# Antibody variants against an HTH cro/C1-type domain-containing protein

The target was an HTH cro/C1-type domain-containing protein: MSERLANSLKDERARLNLTQADLATLVGVSRKTINTVENEVFVPSALLALKLAAALGKPVEAVFRVEYG

The starting antibody Fv, with VH and VL each numbered sequentially: VH: QVQLVQSGAEVKKPGASVKVSCKASGYTSKYYFMHWVRQAPGQGLEWIGYIFSVDGDTYYNQKFKNRVTMTRDTSTSTAYMELSRLRSEDTAVYYCAREEVDPYDLFSIEIIWGQGTTLTVSS VL: DIQMTQSPSSLSASVGDRVTITCKASQSVTTILFSDLNWYQQKPGKAPKLLIYAASSLASGVPSRFSGSGSGTDFTLTISPVQAEDFATYYCQQHLEDPETFGAGTKLELK

Predicted complex (target, then binder):
């Protein structure tokens, strides 16, 4: 059974009126990194996932979740 | 090994358009940013923009914003750059540069360049 | 946009010398993860070749006489010892912020 790290990054940054570039600046990565995480291409480290959730004002489990295929 | 093969040299008149292709051969990942960079004769490197393979998201250098279009065909492993309303200042070698995306290692940066496509814009 | 200032624009060296090329960014290109600064070598008529990524990481197949250092806004490429095949133009590139930008280049001439 395959697993993936699903996320709500696009919806959560839209809620705060943040572009990918804005979110990238807030957590100290490139915009390309945010785009690859949103598209489920790059699997972030726990540190990055926690920083993303904190920047969005949400607990990490509200932003990221494991889904099974 | 991945190799990038670009389409051949082009000669165009001012006002025309050009579409340059960049085909990956060998093993190919579906996860890449394709960058386009040009170099005018005797000059340095100038970044034009990129396209992300997964969602087709593009970012263009503002200098080219209304004249450049980047596309890709994931089924043929080919990326394209089209430049319109050509001027003599667009005479340059145009390179594609493929940035592979590693799903688990952000620090592993691999960039492969095509051989270049010479564009001459003259009347 | 982040402007990249490279110096010197050209220099001459003998085989065996130590050569240092500098690159200064108009704003920091260092993230919490790494410094997103690349170095390229370009020989006449050829595509650029990646030498160094992440400011200090050696690209695959690149000899250890090439090294990169620096952080924030100030970066250095060092070639020691210079070999005959190192005659080329060298470019830095910030790879962090769109639009990505290159330095103007440094031409290394063997004397």
């Amino acid at each position: 059974m395959s697993e993936r790290l699903a996320n709500s990054l696009k919806d959560e940054r839209a809620r705060l009126n943040l572009t990918q570039a804005d979110l990238a600046t807030l957590v100290g990565v490139s915009r390309k990194t945010i785009n690859t995480v949103e598209n489920e291409v790059f699997v972030p480290s726990a540190l990055l996932a926690l920083k993303l959730a904190a920047a969005l004002g949400k607990p990490v489990e509200a932003v990221f979740r494991v889904e099974y295929g | 090994q991945v190799q990038l093969v670009q389409s051949g040299a082009e000669v165009k008149k001012p006002g025309a358009s050009v579409k340059v292709s960049c085909k990956a051969s060998g093993y190919t990942s579906k996860y890449y940013f394709m960058h386009w960079v040009r170099q005018a004769p005797g000059q340095g490197l100038e970044w034009i923009g990129y396209i992300f393979s997964v969602d087709g998201d593009t970012y263009y250098n503002q200098k080219f914003k209304n004249r450049v279009t980047m596309t890709r065909d994931t089924s043929t492993s080919t990326a394209y750059m089209e430049l319109s309303r050509l001027r003599s200042e667009d005479t340059a070698v145009y390179y594609c540069a493929r940035e592979e995306v590693d799903p688990y290692d952000l620090f592993s940066i691999e960039i492969i360049w095509g051989q270049g496509t010479t564009l001459t814009v003259s009347s | 946009d982040i402007q990249m200032t490279q110096s010197p624009s050209s220099l001459s060296a003998s085989v065996g010398d130590r050569v240092t090329i500098t690159c200064k960014a108009s704003q920091s290109v260092t993230t919490i993860l790494f410094s997103d600064l690349n170095w390229y070598q370009q020989k006449p008529g050829k595509a650029p070749k990646l030498l160094i990524y992440a400011a200090s990481s050696l690209a695959s197949g690149v000899p250890s006489r090439f090294s990169g250092s620096g952080s924030g806004t100030d970066f250095t490429l060092t070639i020691s010892p210079v070999q005959a095949e190192d005659f080329a133009t060298y470019y830095c590139q910030q790879h962090l912020e769109d639009p990505e930008t290159f330095g103007a280049g440094t031409k290394l001439e063997l004397k």

No experiment stands behind the structures or binding outcomes described here; all are computed predictions.

## Mutant 1

The first swaps were VH phenylalanine 33 to histidine and VH proline 103 to phenylalanine. Phe33 had rested against target Lys32 and Thr36, while Pro103 shared a backbone hydrogen bond with target Val43.

The pair was predicted to make the binder less potent, so the starting design remained the parent sequence. The complex could not be modelled reliably, and neither swap could be blamed alone.

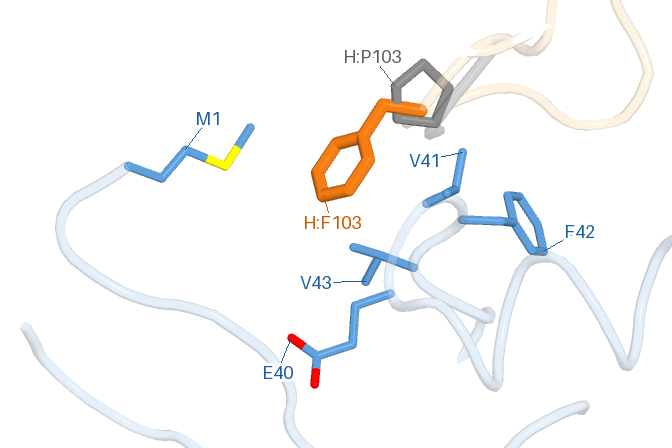
VH proline 103 to phenylalanine, with the old side chain in gray, the new one in orange, and target residues including Val41, Phe42 and Val43 in blue. The close-ups each come from a single predicted structure, whose polar contacts are dashed; some don't hold up in repeat predictions, and the text doesn't count them.

## Mutant 2

This mutant changed VH tyrosine 50 to tryptophan. The tyrosine had hydrogen-bonded to target Arg31 and leaned on target Lys32.

Modelling suggested that recognition was essentially unaffected, and the parent sequence stayed. Tryptophan touched both residues without the hydrogen bond, and VL Asp98 lost its salt bridge to target Arg31. The broader ring may have offset those losses.

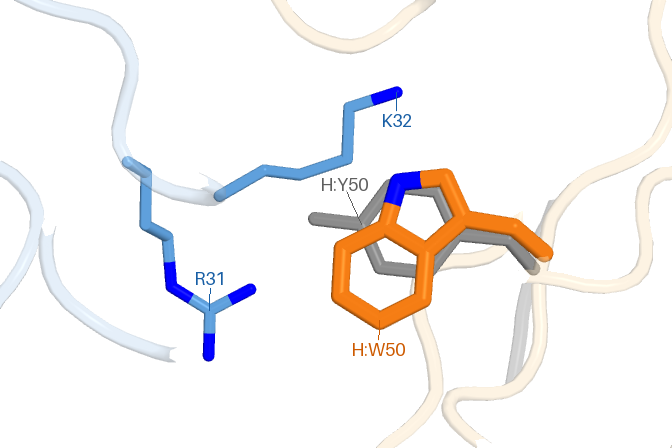
VH tyrosine 50 to tryptophan beside target Arg31 and Lys32.

## Mutant 3

In CDR-L1, the swaps were VL isoleucine 32 to valine and VL leucine 33 to phenylalanine. The old residues had touched target Lys51 and Val29, respectively.

Together they appeared to improve predicted binding greatly, and this mutant became the parent sequence. Val32 still met target Lys51, while Phe33 reached target Val29, Leu47, Leu48 and Lys51. VH Val101 also gained contact with target Thr36. The ring probably covered this largely hydrophobic patch more fully, although its contribution was not isolated here.

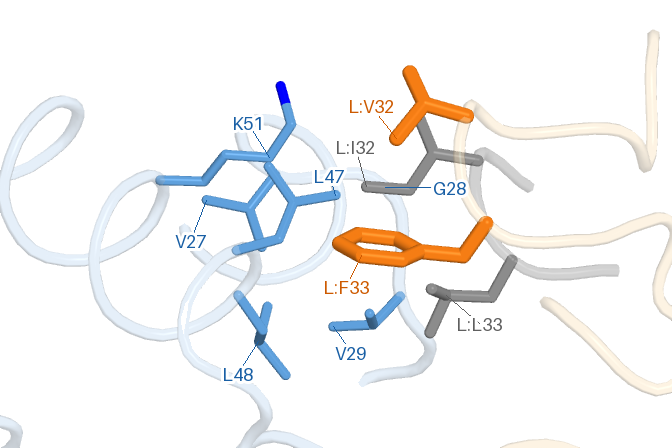
VL isoleucine 32 to valine and leucine 33 to phenylalanine near target Val29, Leu47, Leu48 and Lys51.

## Mutant 4

Next came VH threonine 58 to glutamate and VL threonine 31 to lysine. Thr58 had only grazed target Arg31, whereas Thr31 lay against target Gly28 and hydrogen-bonded to its backbone.

With both swaps, engagement was expected to be severely impaired, and they were dropped. No dependable binding arrangement emerged. Because another acidic residue at VH 58 was later tolerated, losing the short, hydrogen-bonding VL threonine seemed the likelier cause.

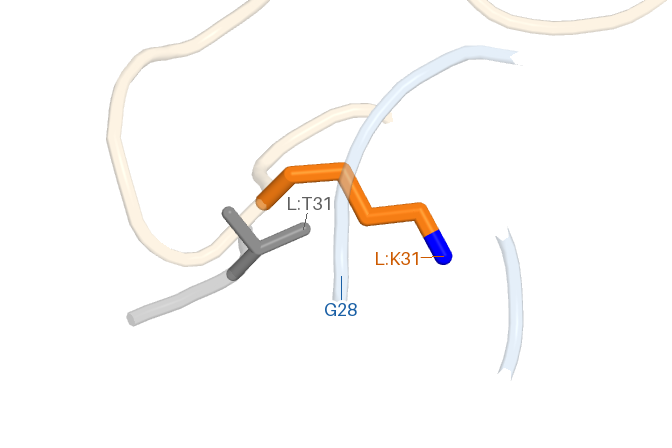
VL threonine 31 to lysine beside target Gly28.

## Mutant 5

This mutant combined VH leucine 106 to tyrosine with VL phenylalanine 33 to valine. Leu106 had contacted target Thr33 and Phe42, and Phe33 had covered the patch around target Leu47.

The binder was computed to be far less potent than the parent sequence, which was kept. Its position on the target was too uncertain to assign contacts. Valine may have been too short, tyrosine too bulky, or both.

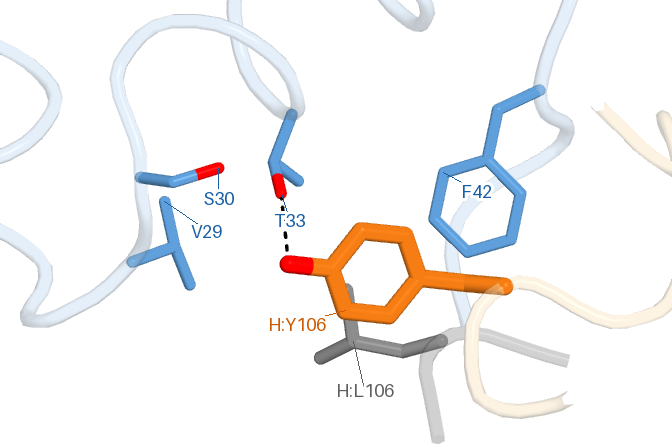
VH leucine 106 to tyrosine among target Val29, Ser30, Thr33 and Phe42.

## Mutant 6

The swaps were VH phenylalanine 33 to methionine and VH tyrosine 50 to phenylalanine. Both old rings had touched target Lys32, with Phe33 also meeting target Thr36 and Tyr50 hydrogen-bonding to target Arg31.

The model suggested that the pair strongly hindered recognition, and neither was retained. Met33 touched only target Lys32, and Phe50 only target Arg31. The binder shifted: VH Tyr59 hydrogen-bonded to target Gln20, VL Glu100 replaced VH Asp57 in a salt bridge with target Arg31, and VH Val101 left target Thr36 and Val41. The original rings may have jointly held the binder's orientation.

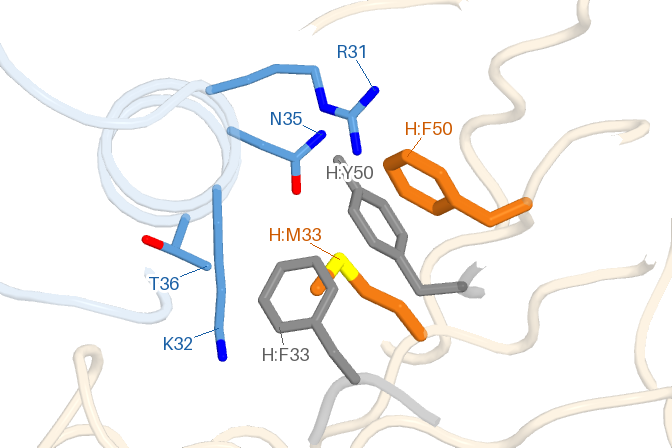
VH phenylalanine 33 to methionine and tyrosine 50 to phenylalanine near target Arg31, Lys32 and Thr36.

## Mutant 7

A single swap took VL aspartate 36 to phenylalanine. The aspartate had made no lasting contact with the target.

This appeared to improve modelled binding, giving a new parent sequence. Phe36 settled against target Val29, although VH Val101 lost target Val41, VL Val32 lost target Lys51, and VL His95 lost its hydrogen bond to target Lys32. Replacing a charge with a nonpolar ring beside a valine plausibly outweighed those losses.

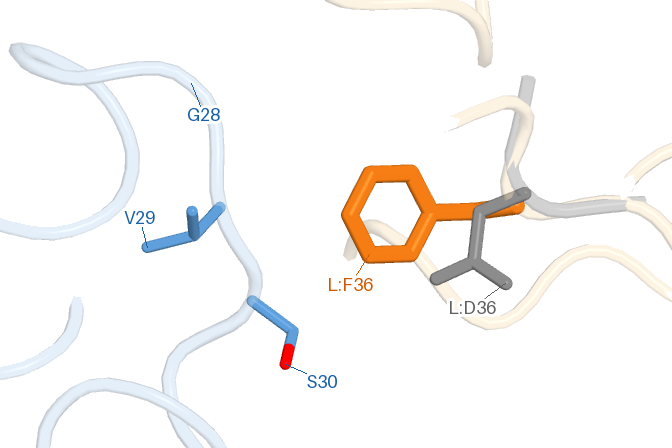
VL aspartate 36 to phenylalanine beside target Gly28, Val29 and Ser30.

## Mutant 8

In CDR-H1, the swap was VH tyrosine 31 to lysine. The tyrosine had rested on target Val41.

Engagement was predicted to be preserved, and the parent sequence was unchanged. Lysine still touched target Val41, as did VH Val101 once more. The hydrocarbon stretch of lysine probably sufficed in place of a ring.

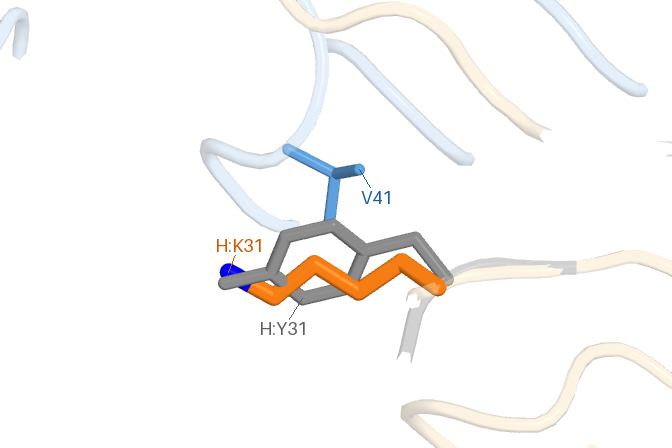
VH tyrosine 31 to lysine beside target Val41.

## Mutant 9

This mutant changed VL phenylalanine 33 to tyrosine, adding a hydroxyl to the ring that touched target Val29, Leu47, Leu48 and Lys51.

The swap was predicted to leave the binder less potent and was discarded. Tyrosine kept those neighbors and added target Gly28, while VL Leu96 lost contact with target Val29. A likely cost was removing water from the hydroxyl without supplying a hydrogen-bond partner.

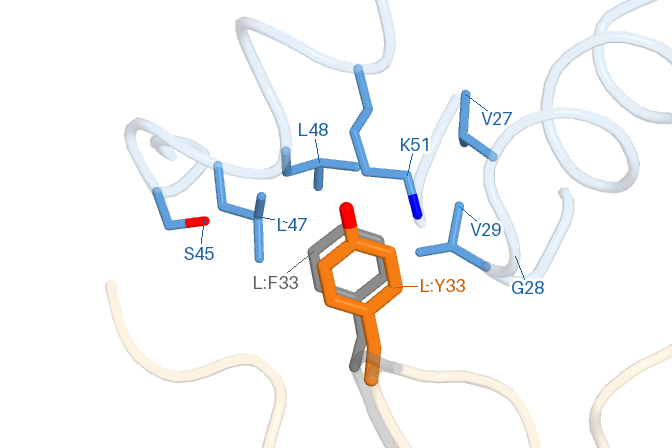
VL phenylalanine 33 to tyrosine among target Gly28, Val29, Leu47, Leu48 and Lys51.

## Mutant 10

In CDR-H2, the swap was VH phenylalanine 52 to asparagine. The ring had lain across a target helix at Asn35, Thr36 and Asn39.

Modelling suggested much poorer recognition, so the parent sequence stood. Asn52 made only a hydrogen bond to target Asn35, and VH Val54 lost target Asn39, though VH Val101 regained target Val41. Even on this polar surface, a hydrogen bond apparently could not replace broad contact from a ring.

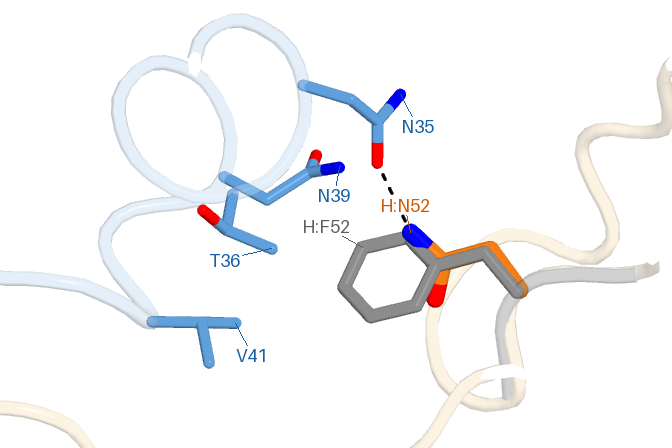
VH phenylalanine 52 to asparagine near target Asn35, Thr36, Asn39 and Val41.

## Mutant 11

The swaps were VH threonine 58 to aspartate and VH tyrosine 59 to alanine. Both old residues had merely brushed target Arg31.

The pair appeared to have no real effect on predicted binding and was not carried forward. Asp58 formed a backbone hydrogen bond with target Arg31, while Ala59 stayed peripheral. VH Val101 replaced VH Val54 against target Val41, and VH Phe52 lost target Asn35. The swapped side chains probably contributed little.

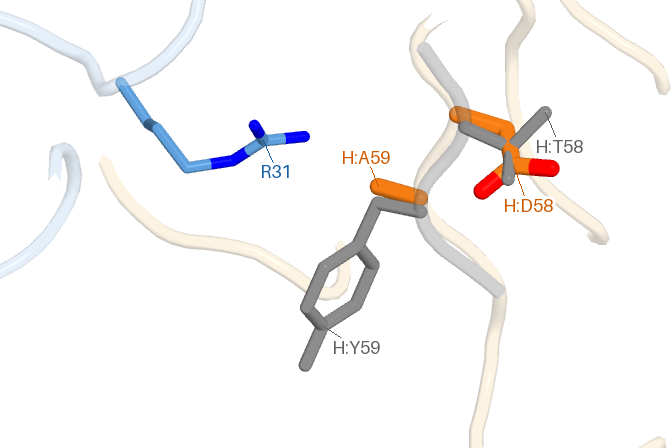
VH threonine 58 to aspartate and tyrosine 59 to alanine beside target Arg31.

## Mutant 12

This mutant paired VH tyrosine 31 to leucine with VH tyrosine 50 to arginine. Tyr31 had touched target Val41, and Tyr50 had engaged target Arg31 and Lys32.

With these swaps, engagement was expected to be impaired, and the parent sequence was retained. Leu31 kept the old contact, while Arg50 touched target Lys32 and brought its positive charge close to target Arg31. Repulsion was the likeliest explanation, though arginine was not tested alone.

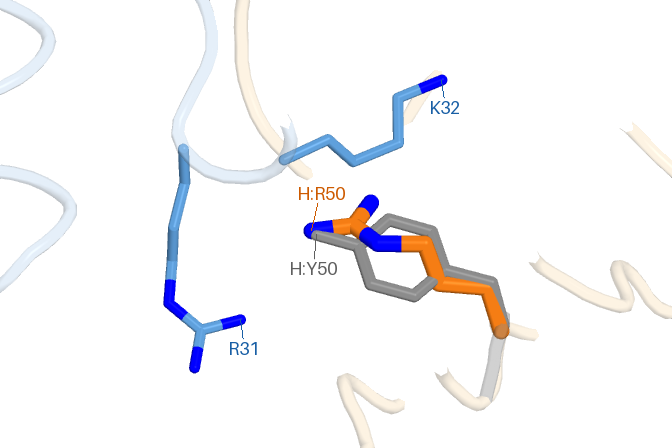
VH tyrosine 50 to arginine beside target Arg31 and Lys32.

## Mutant 13

The swaps were VL phenylalanine 33 to valine and VL phenylalanine 36 to valine. Both rings had met target Val29, with Phe33 extending to target Leu47, Leu48 and Lys51.

Predicted potency fell far below that of the parent sequence, so both rings stayed. The model could not place this mutant with confidence. Short, branched valines presumably could not span the hydrophobic patch.

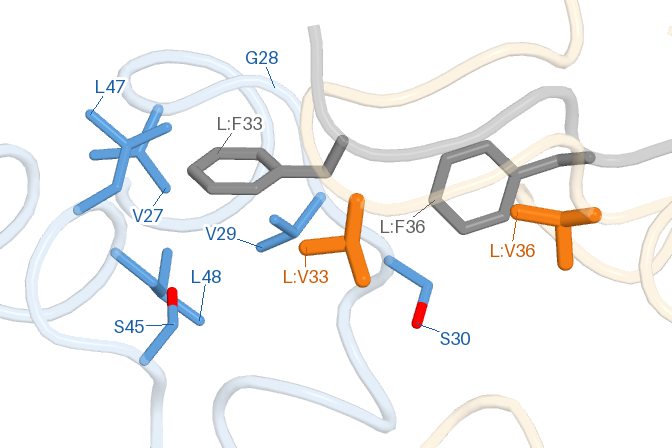
VL phenylalanines 33 and 36 to valine near target Val29, Leu47 and Leu48.

## Mutant 14

Here VH aspartate 105 to glutamate accompanied VL phenylalanine 34 to glycine. Asp105 had skimmed target Phe42, and Phe34 had no consistent target partner.

The model suggested enhanced recognition, and this mutant became the parent sequence. Neither new residue touched the target more than its predecessor. Elsewhere, VL Val32 gained target Leu47 and Lys51, and VH Val101 replaced VH Val54 against target Val41. Direct contacts did not explain the gain; glycine may have let CDR-L1 settle differently, but the swaps were never separated.

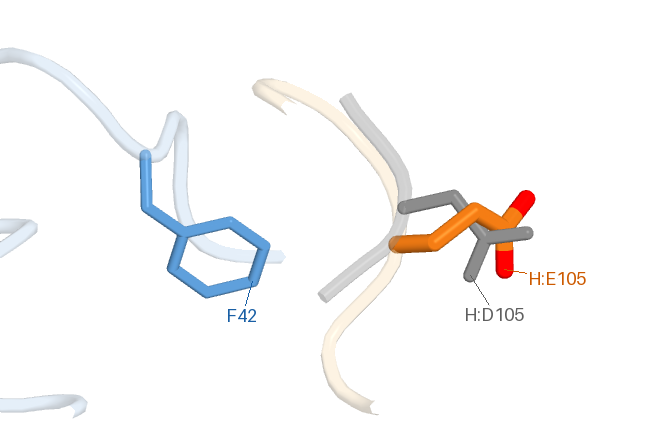
VH aspartate 105 to glutamate beside target Phe42.

## Mutant 15

This mutant carried VH leucine 106 to isoleucine and VL phenylalanine 36 to tyrosine. Leu106 had touched target Thr33 and Phe42, and Phe36 target Val29.

Computed binding appeared unchanged, and the parent sequence stayed. Ile106 kept the leucine's contacts and added target Val29, while Tyr36 traded that valine for a hydrogen bond to the backbone of target Gly28. These conservative swaps may have balanced each other.

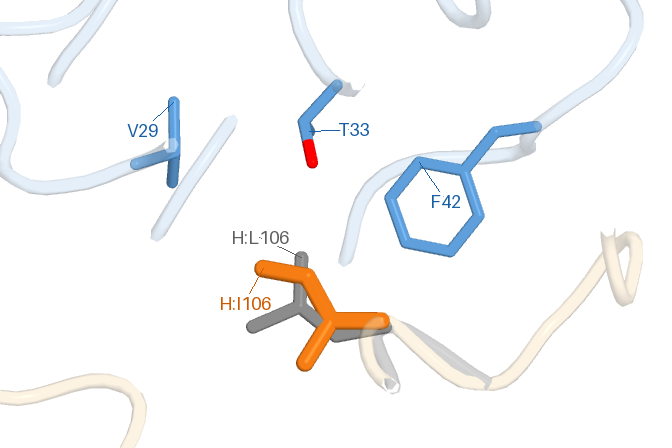
VH leucine 106 to isoleucine among target Val29, Thr33 and Phe42.

## Mutant 16

The swaps were VH aspartate 55 to glycine and VH proline 103 to threonine. Asp55 had hydrogen-bonded to target Asn35 and Asn39, and the Pro103 backbone to that of target Val43.

Engagement was predicted to be preserved, and neither swap was adopted. Gly55 lost those bonds, but VH Asp57 picked up target Asn35, perhaps compensating. Thr103 kept the backbone bond and also nestled against target Val43, while VH Leu106 lost target Thr33.

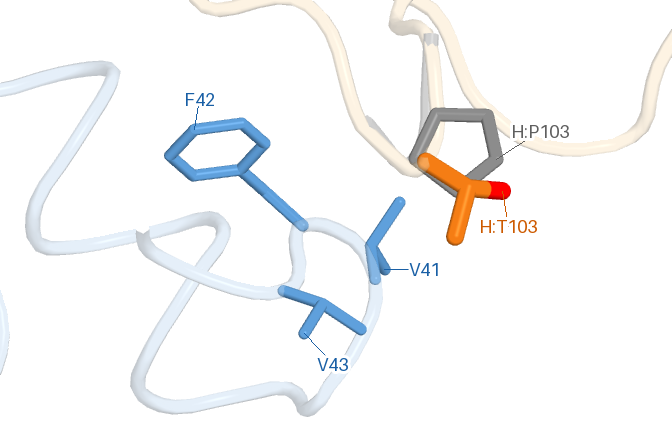
VH proline 103 to threonine near target Val41, Phe42 and Val43.

## What the predictions favored

Mutant 14 was the best design, predicted to bind far better than the start. It carried VL Val32, Phe33, Gly34 and Phe36, together with VH Glu105.

Its sequence: VH: QVQLVQSGAEVKKPGASVKVSCKASGYTSKYYFMHWVRQAPGQGLEWIGYIFSVDGDTYYNQKFKNRVTMTRDTSTSTAYMELSRLRSEDTAVYYCAREEVDPYELFSIEIIWGQGTTLTVSS VL: DIQMTQSPSSLSASVGDRVTITCKASQSVTTVFGSFLNWYQQKPGKAPKLLIYAASSLASGVPSRFSGSGSGTDFTLTISPVQAEDFATYYCQQHLEDPETFGAGTKLELK

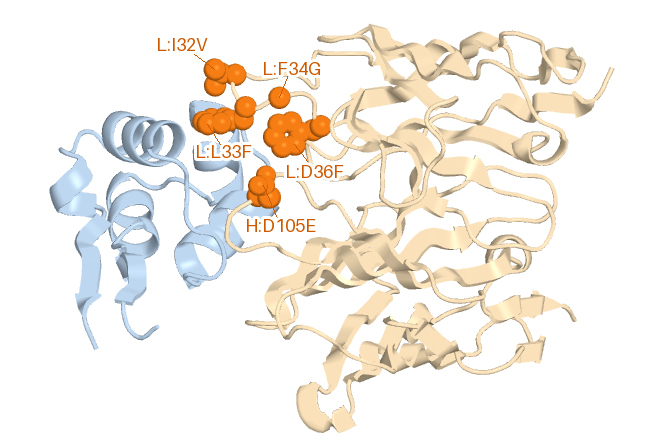
The whole final complex, with the target in pale blue, the binder in pale orange and side chains that differ from the start as orange spheres.

The predictions favored aromatic side chains over the hydrophobic patch formed by target Val29, Leu47 and Leu48. Phenylalanine fared best at VL 33, while VL 36 accepted phenylalanine or, in one paired swap, tyrosine. Nearby, VL Thr31 bonded to the backbone of target Gly28.

Along the target helix from Arg31 to Asn39, the favored designs kept phenylalanine at VH 33 and VH 52, with tyrosine or tryptophan at VH 50. Acidic side chains answered the helix's positive charges: VH Asp57 and VL Asp98 paired with target Arg31, and VH Glu99 and VL Glu100 with target Lys32, though none was varied. CDR-H3 met target Val41 to Val43 through nonpolar contacts and a backbone bond, with leucine or isoleucine fitting at VH 106. VH 31, 55, 58 and 59 tolerated some change.

The predictions argued against shrinking the central rings or adding a hydroxyl at VL 33. Less certainly, because the evidence came from paired swaps, they also disfavored positive charge at VH 50 or VL 31 and bulky rings at VH 103 or VH 106.